# Reshaping a nanobody against a fungal methionine sulfoxide reductase

A cysteine, set in a loop just ahead of a helix, was the most distinctive residue of our site. It belonged to the target, peptide-methionine (S)-S-oxide reductase from Basidiomycota, an enzyme that repairs oxidized methionine in proteins. All the structures and outcomes here were computed rather than measured, and real binding may differ.

The target sequence was: MSTSTPASTETATFANGCFWGTEYIFRKYFGDKGLIHAEVGYIGGNHKFANPSYEQVCTGKTGHAEASLLAFDPSRVSYAELVEFFYRTHDPTQANGQGPDIGTQYRSALFPHTPEQEQTAKRVTEAVQAQHFDPKGTRIVTTIEPRPVSDLYVLFLLTQSFKAEPYHQAYLSNNPSGYHCPTHRLWW

The starting nanobody was: QVQLVESGGALVQPGGSLRLSCAASGFTLDNPYMSWYRQAPGKEREWVAAINLEEDLISYEDSVKGRFTISRDDARNTVYLQMNSLKPEDTAVYYCARHRKRPFYKIFYWGQGTQVTVSS

Modelled complex:
Amino acid sequence: MSTSTPASTETATFANGCFWGTEYIFRKYFGDKGLIHAEVGYIGGNHKFANPSYEQVCTGKTGHAEASLLAFDPSRVSYAELVEFFYRTHDPTQANGQGPDIGTQYRSALFPHTPEQEQTAKRVTEAVQAQHFDPKGTRIVTTIEPRPVSDLYVLFLLTQSFKAEPYHQAYLSNNPSGYHCPTHRLWW
Amino acid sequence: QVQLVESGGALVQPGGSLRLSCAASGFTLDNPYMSWYRQAPGKEREWVAAINLEEDLISYEDSVKGRFTISRDDARNTVYLQMNSLKPEDTAVYYCARHRKRPFYKIFYWGQGTQVTVSS
Repeated sequence: MSTSTPASTETATFANGCFWGTEYIFRKYFGDKGLIHAEVGYIGGNHKFANPSYEQVCTGKTGHAEASLLAFDPSRVSYAELVEFFYRTHDPTQANGQGPDIGTQYRSALFPHTPEQEQTAKRVTEAVQAQHFDPKGTRIVTTIEPRPVSDLYVLFLLTQSFKAEPYHQAYLSNNPSGYHCPTHRLWW
Repeated sequence: QVQLVESGGALVQPGGSLRLSCAASGFTLDNPYMSWYRQAPGKEREWVAAINLEEDLISYEDSVKGRFTISRDDARNTVYLQMNSLKPEDTAVYYCARHRKRPFYKIFYWGQGTQVTVSS
């Protein structure tokens, strides 16, 4: 018998500004509630910048976003819940930046990996807009940028091209006094 | 040697206006964005506004939107904060900051601050 795969593991990728804060807040609230793994990386840009350096992404010219890639147990937390939490924990009305972090690499973006995730992202985005932003007279500007993953080999390739430099991983867990994005908080 | 010098803080009445300046020296415009922070007595330092080099990406903390305007003059290496409709809760030391993300950490270069007091 080959090694068994976990009964369920799903991958989600979120961009909402400085990825130190993105990774930290998901670990903080879901670390013992279904989150299996989190890492930070670069996604969504020009394919000619595969495996870009931090310095390249910081130019704002690669089209990549700083993002956190999450592996989670969907029997314990749903993608829909993670999308709602994504919106709850940053300002999705700011284009091409997040709080003091300015540039396209800091954009609010969802990167659905399946057609089901894309459908869910759109539905939750509409619900959050109606419930939390319509009353304020503001609009969500988050982009939905699908990155399909059809099998485990394609998922492996994504993770190889996504991951940022080792010192960025778990940065705020390792450096609690480091930079915390002021808009990465619970808004409701 | 990087230095940021804030100026323009004063005592003003509620509803008044004030313009803060931040003169930068010892570096070029190779870091694309600058920001203002403030710290009221007994409170943590909080972000106020940010601006990029091209002045086409600008952001504000919610409580100052519509009242404060950040701008920059690259020829003078200076960043400004125009503050209108000032309120007592705007009372704080205002700091200019330069943001730099390095391979191992994000560095803030801070000035010494300039005091703004809004009281009737």

Residues were numbered sequentially along each chain, without an antibody numbering scheme. Each variant was made by changing the best nanobody so far, which we called the reference.

## Tyrosine 33 to lysine, lysine 101 to methionine, lysine 106 to leucine

We began with three binder residues that made polar contacts. Tyr33 in CDR1 hydrogen-bonded to the target's Asp101. In CDR3, Lys101 paired with target Glu66 and lay against Tyr54 and Tyr106, while Lys106 paired with target Asp101 and rested on Tyr179.

Predicted binding was reduced, and the starting design remained the reference. The variant could not be placed reliably on the target. Removing two salt bridges was a plausible cause, although the three changes could not be judged separately.

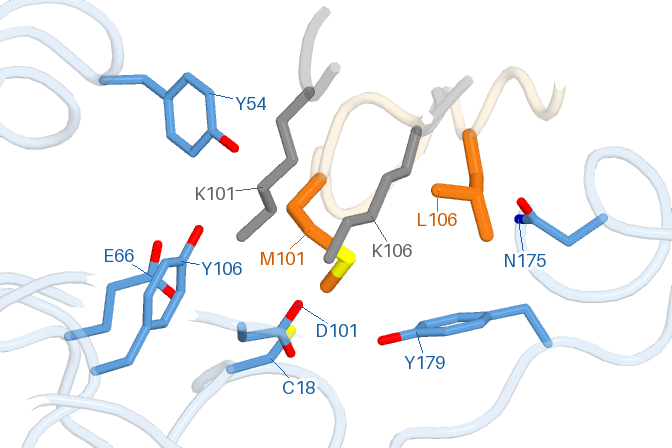
Lysine 101 to methionine and lysine 106 to leucine, with old side chains gray, new ones orange, and target residues including Glu66, Asp101 and Tyr179 blue. Here and below, any dashes link polar atoms that lie close in one sampled model; the text counts only contacts that most of the models share.

## Proline 103 to isoleucine, lysine 106 to arginine

Both changes fell in CDR3. Pro103 had no lasting contact, while Lys106 engaged the target's Asp101 and Tyr179.

The calculation favored this variant, which became the reference. Ile103 nestled against target Tyr54, Leu155 and Phe156 and made a backbone hydrogen bond to Trp20. Arg106 kept both of lysine's partners. It and binder Phe104 gained backbone hydrogen bonds to target Asn175, and binder Tyr105 met target Asn174. Isoleucine probably suited the hydrophobic patch and freed the backbone from proline's ring, while arginine preserved the positive charge.

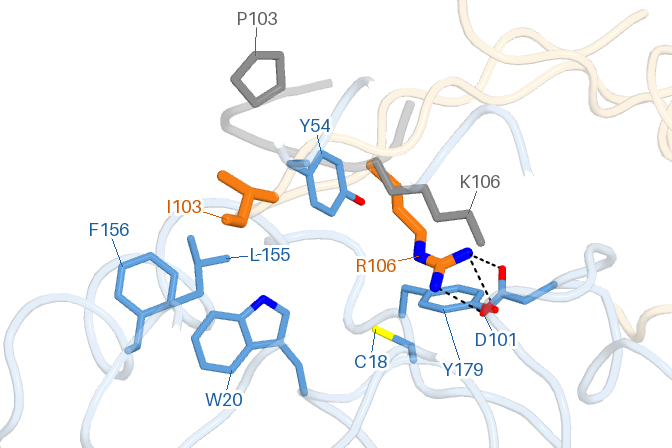
Proline 103 to isoleucine and lysine 106 to arginine, with target Trp20, Tyr54, Asp101, Leu155, Phe156 and Tyr179.

## Leucine 57 to aspartate, serine 59 to tyrosine, isoleucine 103 to valine

In CDR2, Leu57 and Ser59 both touched the target's Ile102, and Ser59 hydrogen-bonded to its Gln94. Binder Ile103 occupied the hydrophobic patch we had just seen.

This variant was a far poorer predicted binder and was set aside. No dependable pose emerged. Tyrosine may have been too bulky for serine's place, or the shorter valine may have underfilled the patch.

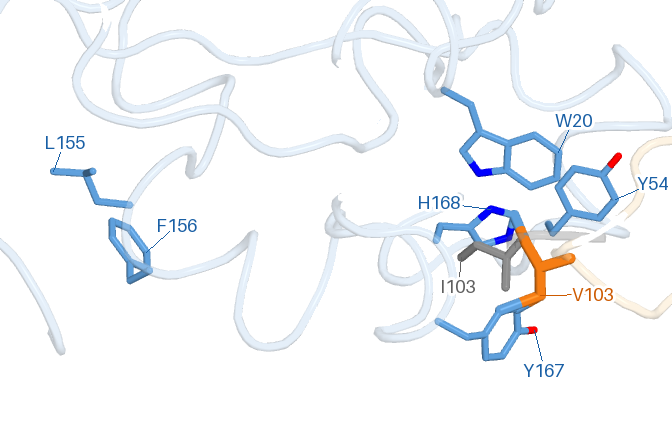
Isoleucine 103 to valine, with target Trp20, Tyr54, Leu155 and Phe156.

## Alanine 50 to methionine, isoleucine 51 to tryptophan, lysine 101 to isoleucine

Ala50 in CDR2 sat against the target's Pro100 and Ile102, and its neighbor Ile51 grazed the latter. Binder Lys101 paired with target Glu66, hydrogen-bonded to Tyr54 and Tyr106, and touched the site's cysteine, Cys18.

Together, the changes were predicted to be very harmful, so the reference stood. The model found no convincing placement. Added bulk in CDR2 and the loss of lysine's amino group were both reasonable suspects.

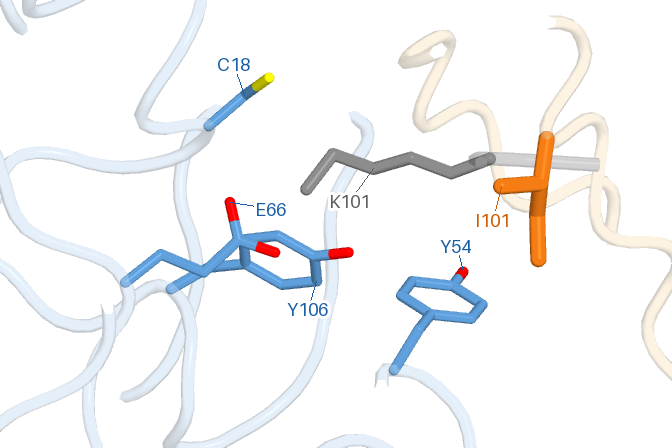
Lysine 101 to isoleucine, with target Cys18, Tyr54, Glu66 and Tyr106.

## Glutamate 55 to leucine, phenylalanine 104 to tyrosine

Glu55 in CDR2 only brushed the target's Thr59, Gly60, Gly103 and Thr104. Phe104 in CDR3 lay against target Trp20, Phe156 and Tyr167, with a backbone hydrogen bond to Asn175.

Predicted binding was greatly reduced, and the variant was dropped. Its pose was too uncertain to interpret, leaving open whether the lost charge or the added hydroxyl mattered more.

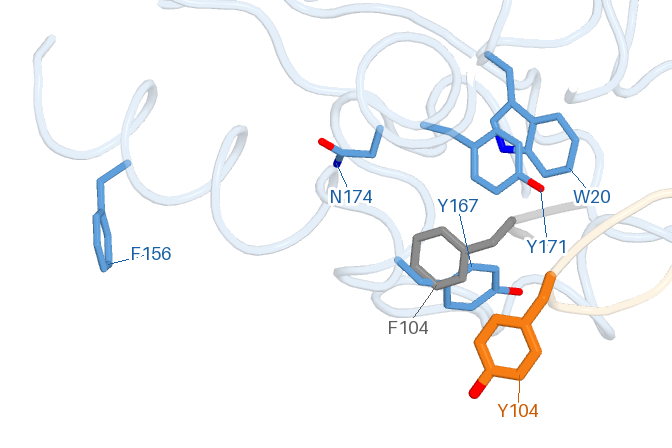
Phenylalanine 104 to tyrosine, with target Trp20, Phe156, Tyr167 and Tyr171.

## Asparagine 52 to tyrosine, tyrosine 105 to phenylalanine

Asn52 in CDR2 rested on the target's Ile102 and hydrogen-bonded to its backbone. Tyr105 in CDR3 touched target Asn174.

The pair was strongly disfavored by the calculation and was not kept. Again, there was no reliable pose. A large ring probably could not reproduce asparagine's short-range hydrogen bond, though removing the hydroxyl at position 105 may also have contributed.

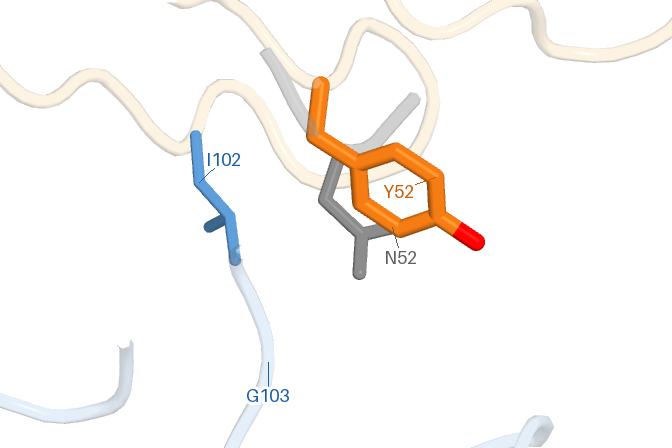
Asparagine 52 to tyrosine, with target Ile102 and Gly103.

## Arginine 100 to isoleucine, phenylalanine 104 to tyrosine

Within CDR3, Arg100 had no consistent partner, while Phe104 still lay among the target's Trp20, Phe156 and Tyr167.

Predicted binding was improved, giving us a new reference. Ile100 made no lasting contact either, and Tyr104 rested on target Trp20 and His168. Binder Tyr33 gained hydrogen bonds to target Gln105 and the backbone of Cys58. Binder Lys101 lost target Cys18 and Glu66, and now leaned on Tyr54 instead of hydrogen-bonding to it.

Tyrosine at 104 was therefore acceptable in this setting. Either the change at 55 had caused the earlier setback, or Ile100 helped the loop accommodate the hydroxyl.

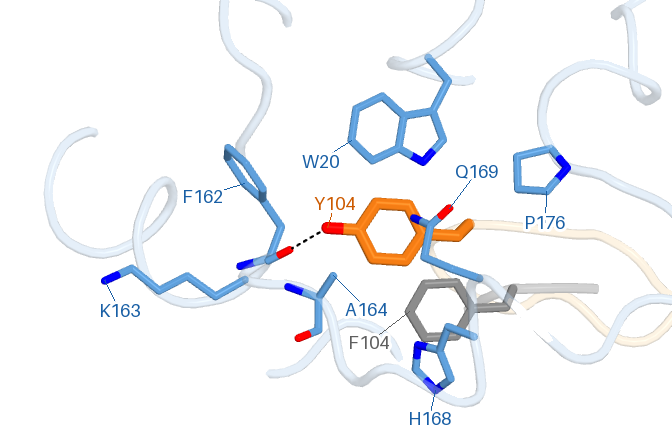
Phenylalanine 104 to tyrosine, with target residues including Trp20 and His168.

## Isoleucine 51 to valine, arginine 102 to tryptophan, tyrosine 105 to serine

Binder Ile51 skimmed the target's Ile102, and binder Arg102 just reached its Tyr54 and Glu55. Tyr105 in CDR3 now lay against target Leu172.

These changes were predicted to be highly deleterious and were discarded. With no trustworthy pose, we could only infer that losing the ring at 105, or trading a flexible charge for bulk at 102, unsettled CDR3.

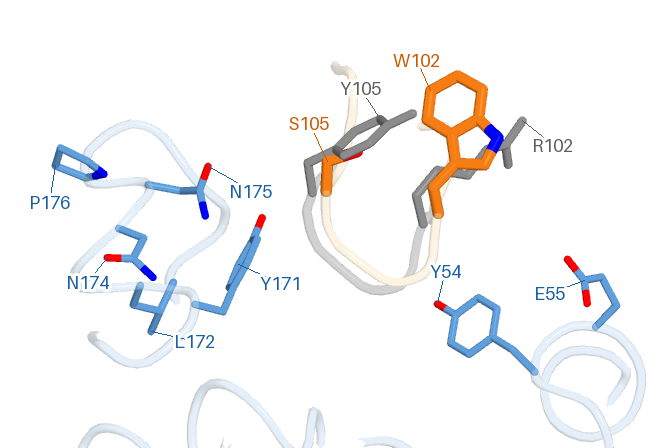
Arginine 102 to tryptophan and tyrosine 105 to serine, with target Tyr54, Glu55 and Leu172.

## Isoleucine 58 to lysine

This single change fell in CDR2, where Ile58 made only glancing contact with the target's Ile102.

It was predicted to be helpful and was carried forward. Lys58 itself still hardly touched the target. Elsewhere, binder Lys65 formed a salt bridge with target Asp91, binder Lys101 met target Cys58, and binder Tyr104 met target Tyr167. Hydrogen bonds from binder Tyr33 and Ser59 to target Gln105 and Gln94, respectively, disappeared. The benefit seemed indirect, perhaps a small adjustment toward the acidic Asp91.

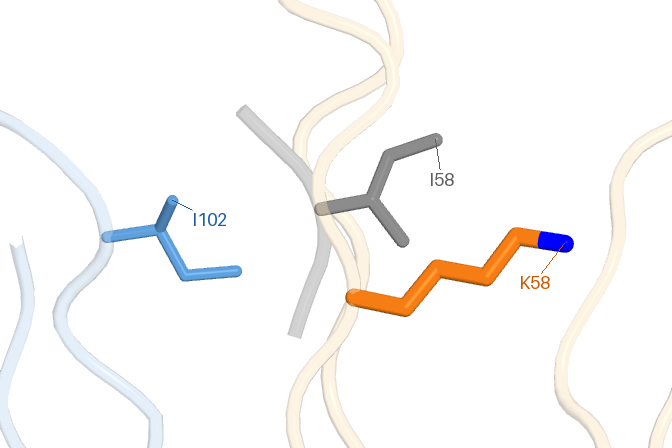
Isoleucine 58 to lysine, with target Ile102.

## Proline 32 to tyrosine

Pro32 sat in CDR1, with no persistent contact to the target.

The variant was a much poorer predicted binder, and proline stayed. It could not be positioned with confidence, and proline's contacts offered no explanation. Because proline restricts the backbone, it may have been holding CDR1 in shape.

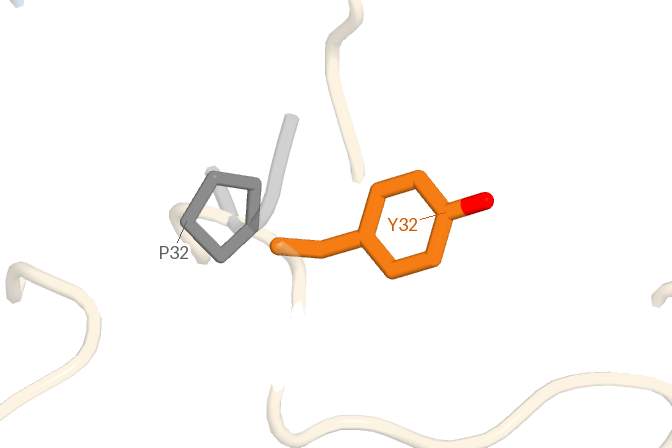
Proline 32 to tyrosine, with no target residue near enough to draw.

## Asparagine 31 to aspartate, leucine 57 to aspartate, histidine 99 to isoleucine

Asn31 in CDR1 had no regular partner. Leu57 in CDR2 rested on the target's Ile102, and His99 in CDR3 grazed its Asp101.

The combination was predicted to be beneficial and became the reference. Asp57 still lay against target Ile102, while Asp31 and Ile99 made no stable contacts. Binder Ser59 regained its hydrogen bond to target Gln94, and binder Lys101 left target Cys58. These shifts did not clearly explain the gain. Still, the tolerance of Asp57 here suggested that its earlier companions, at 59 and 103, had been the likelier problem.

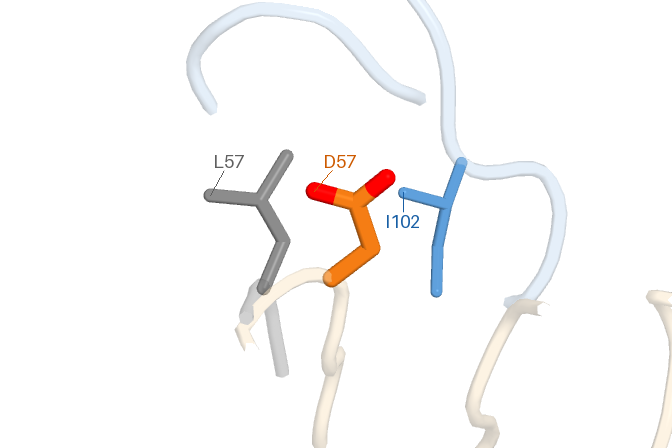
Leucine 57 to aspartate, with target Ile102.

## Alanine 50 to methionine, isoleucine 51 to tyrosine, asparagine 52 to valine

These consecutive CDR2 residues faced one target loop. Ala50 touched its Pro100, Ile51 brushed its Ile102, and Asn52 held that same isoleucine by both side chain and backbone.

The calculation strongly disfavored the variant, leaving the reference in place. Met50 contacted target Pro100 and Ile102, Val52 also met Ile102, and Tyr51 had no lasting partner. However, the hydrogen bond from position 52 was gone, as was that between binder Ser59 and target Gln94. Hydrophobic contact apparently could not make up for them.

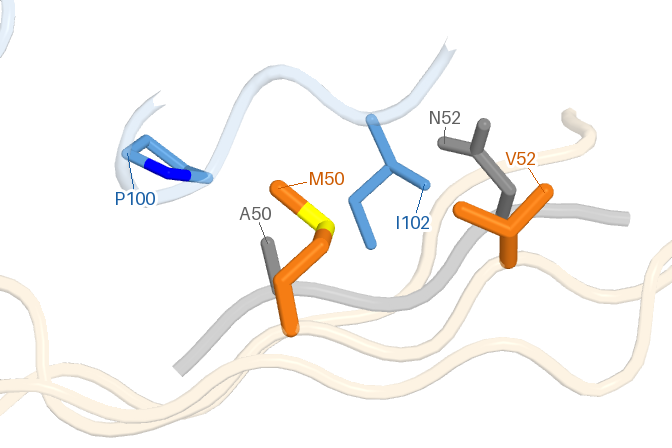
Alanine 50 to methionine and asparagine 52 to valine, with target Pro100 and Ile102.

## Tyrosine 33 to aspartate, aspartate 57 to leucine, arginine 102 to glycine

Binder Tyr33 now only skimmed the target's Cys58 and Gln105. Asp57 in CDR2 lay on target Ile102, and Arg102 in CDR3 lightly touched target Tyr54.

Predicted binding was sharply reduced, and none of the changes was kept. The nanobody shifted, and its Lys101 lost a hydrogen bond to target Tyr106. Leu57 and Gly102 retained their predecessors' contacts, while Asp33 grazed target Pro100 and Ile102. An acid so near the target's Asp101 may have been repelled, and glycine may have loosened CDR3.

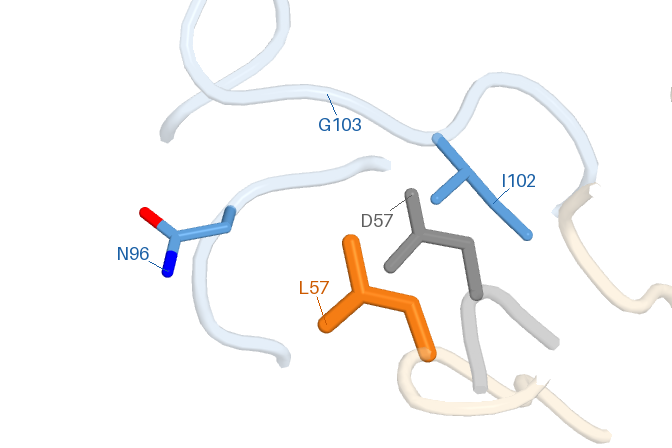
Aspartate 57 to leucine, with target Asn96, Ile102 and Gly103.

## Tyrosine 33 to leucine, arginine 106 to valine

Binder Tyr33 had the same light contacts with target Cys58 and Gln105. Arg106 in CDR3 formed a salt bridge with target Asp101 and rested on Tyr179.

This pair was predicted to be very harmful, so the reference held. Val106 kept target Tyr179 but could not form the salt bridge, and Leu33 only brushed the target from Pro100 to Ile102. The pose moved again, with binder Lys101 pressing on target Asp101 and losing its hydrogen bond to Tyr106. The missing charge was a likely cause, although both shifted variants had also lost their Tyr33.

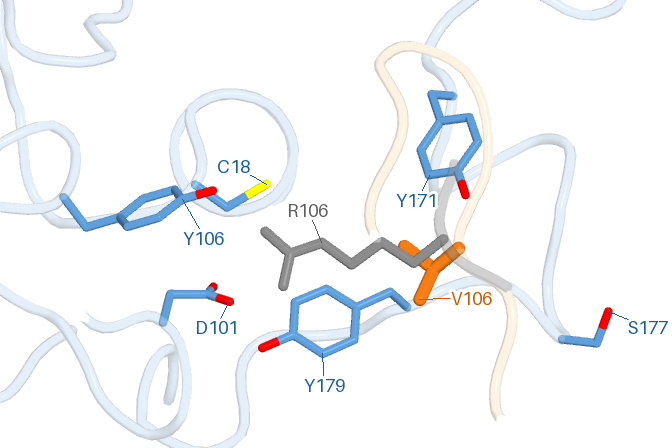
Arginine 106 to valine, with target residues including Asp101 and Tyr179.

## Leucine 29 to valine, leucine 53 to serine, tyrosine 104 to phenylalanine

Neither Leu29 in CDR1 nor Leu53 in CDR2 consistently touched the target. Tyr104 in CDR3 lay against target Trp20 and Tyr171, with a backbone hydrogen bond to the latter.

The result was a poorer predicted binder, which was not adopted. Val29 and Ser53 found no steady partners. Phe104 kept target Trp20 but exchanged Tyr171 for Phe156, while binder Tyr105 moved onto target Tyr171. The lost hydrogen bond may have mattered, or the leucines may have supported their loops.

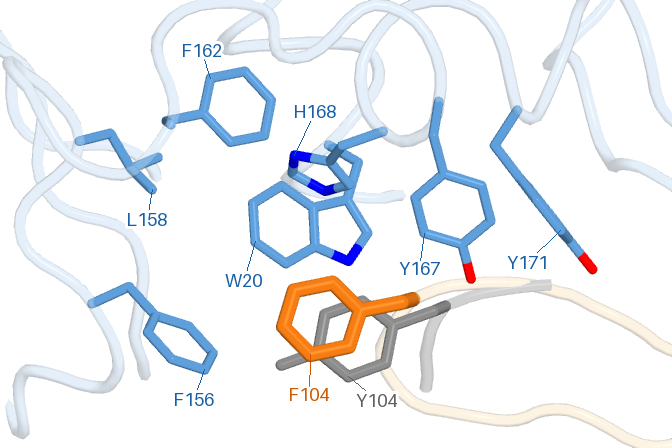
Tyrosine 104 to phenylalanine, with target Trp20, Phe156 and Tyr171.

## The changes carried forward

The best design was the reference that introduced Asp31, Asp57 and Ile99, on top of Lys58, Ile100, Ile103, Tyr104 and Arg106. It was a far better predicted binder than the start, although its interface was modelled with only moderate confidence.

Its sequence was: QVQLVESGGALVQPGGSLRLSCAASGFTLDDPYMSWYRQAPGKEREWVAAINLEEDDKSYEDSVKGRFTISRDDARNTVYLQMNSLKPEDTAVYYCARIIKRIYYRIFYWGQGTQVTVSS

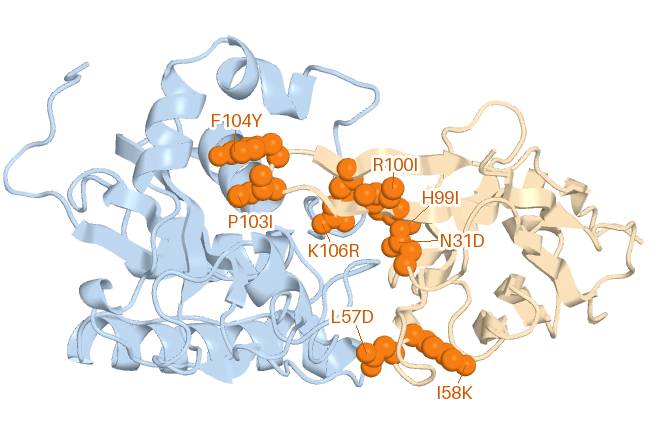
The whole final complex, with the target pale blue, the binder pale orange, and side chains that differ from the start as orange spheres.

## What this target wanted from a binder

The predictions favored a close fit around the target loop from Gly99 to Ile102. The binder's framework Trp47 and small Ala50 covered target Pro100, while short polar side chains, Asn52 and Ser59, hydrogen-bonded to the loop's backbone. Binder position 57 accepted leucine or aspartate. Lysine at 58 was the only change favored on its own, apparently indirectly.

In CDR3, the calculation favored positive charges flanking a hydrophobic tip. Binder Lys101 and Arg106 both ended up paired with target Asp101. Between them, Ile103 fitted against target Tyr54 and Leu155, and the aromatic Tyr104 against target Trp20 and Tyr171.

The predictions disfavored variants that removed either charge, put bulky residues at binder positions 50, 52 or 59, or replaced its Pro32, Tyr33, Ile51, Arg102 or Tyr105. Only Pro32 among these was tested alone, so the other cautions applied to combinations of changes.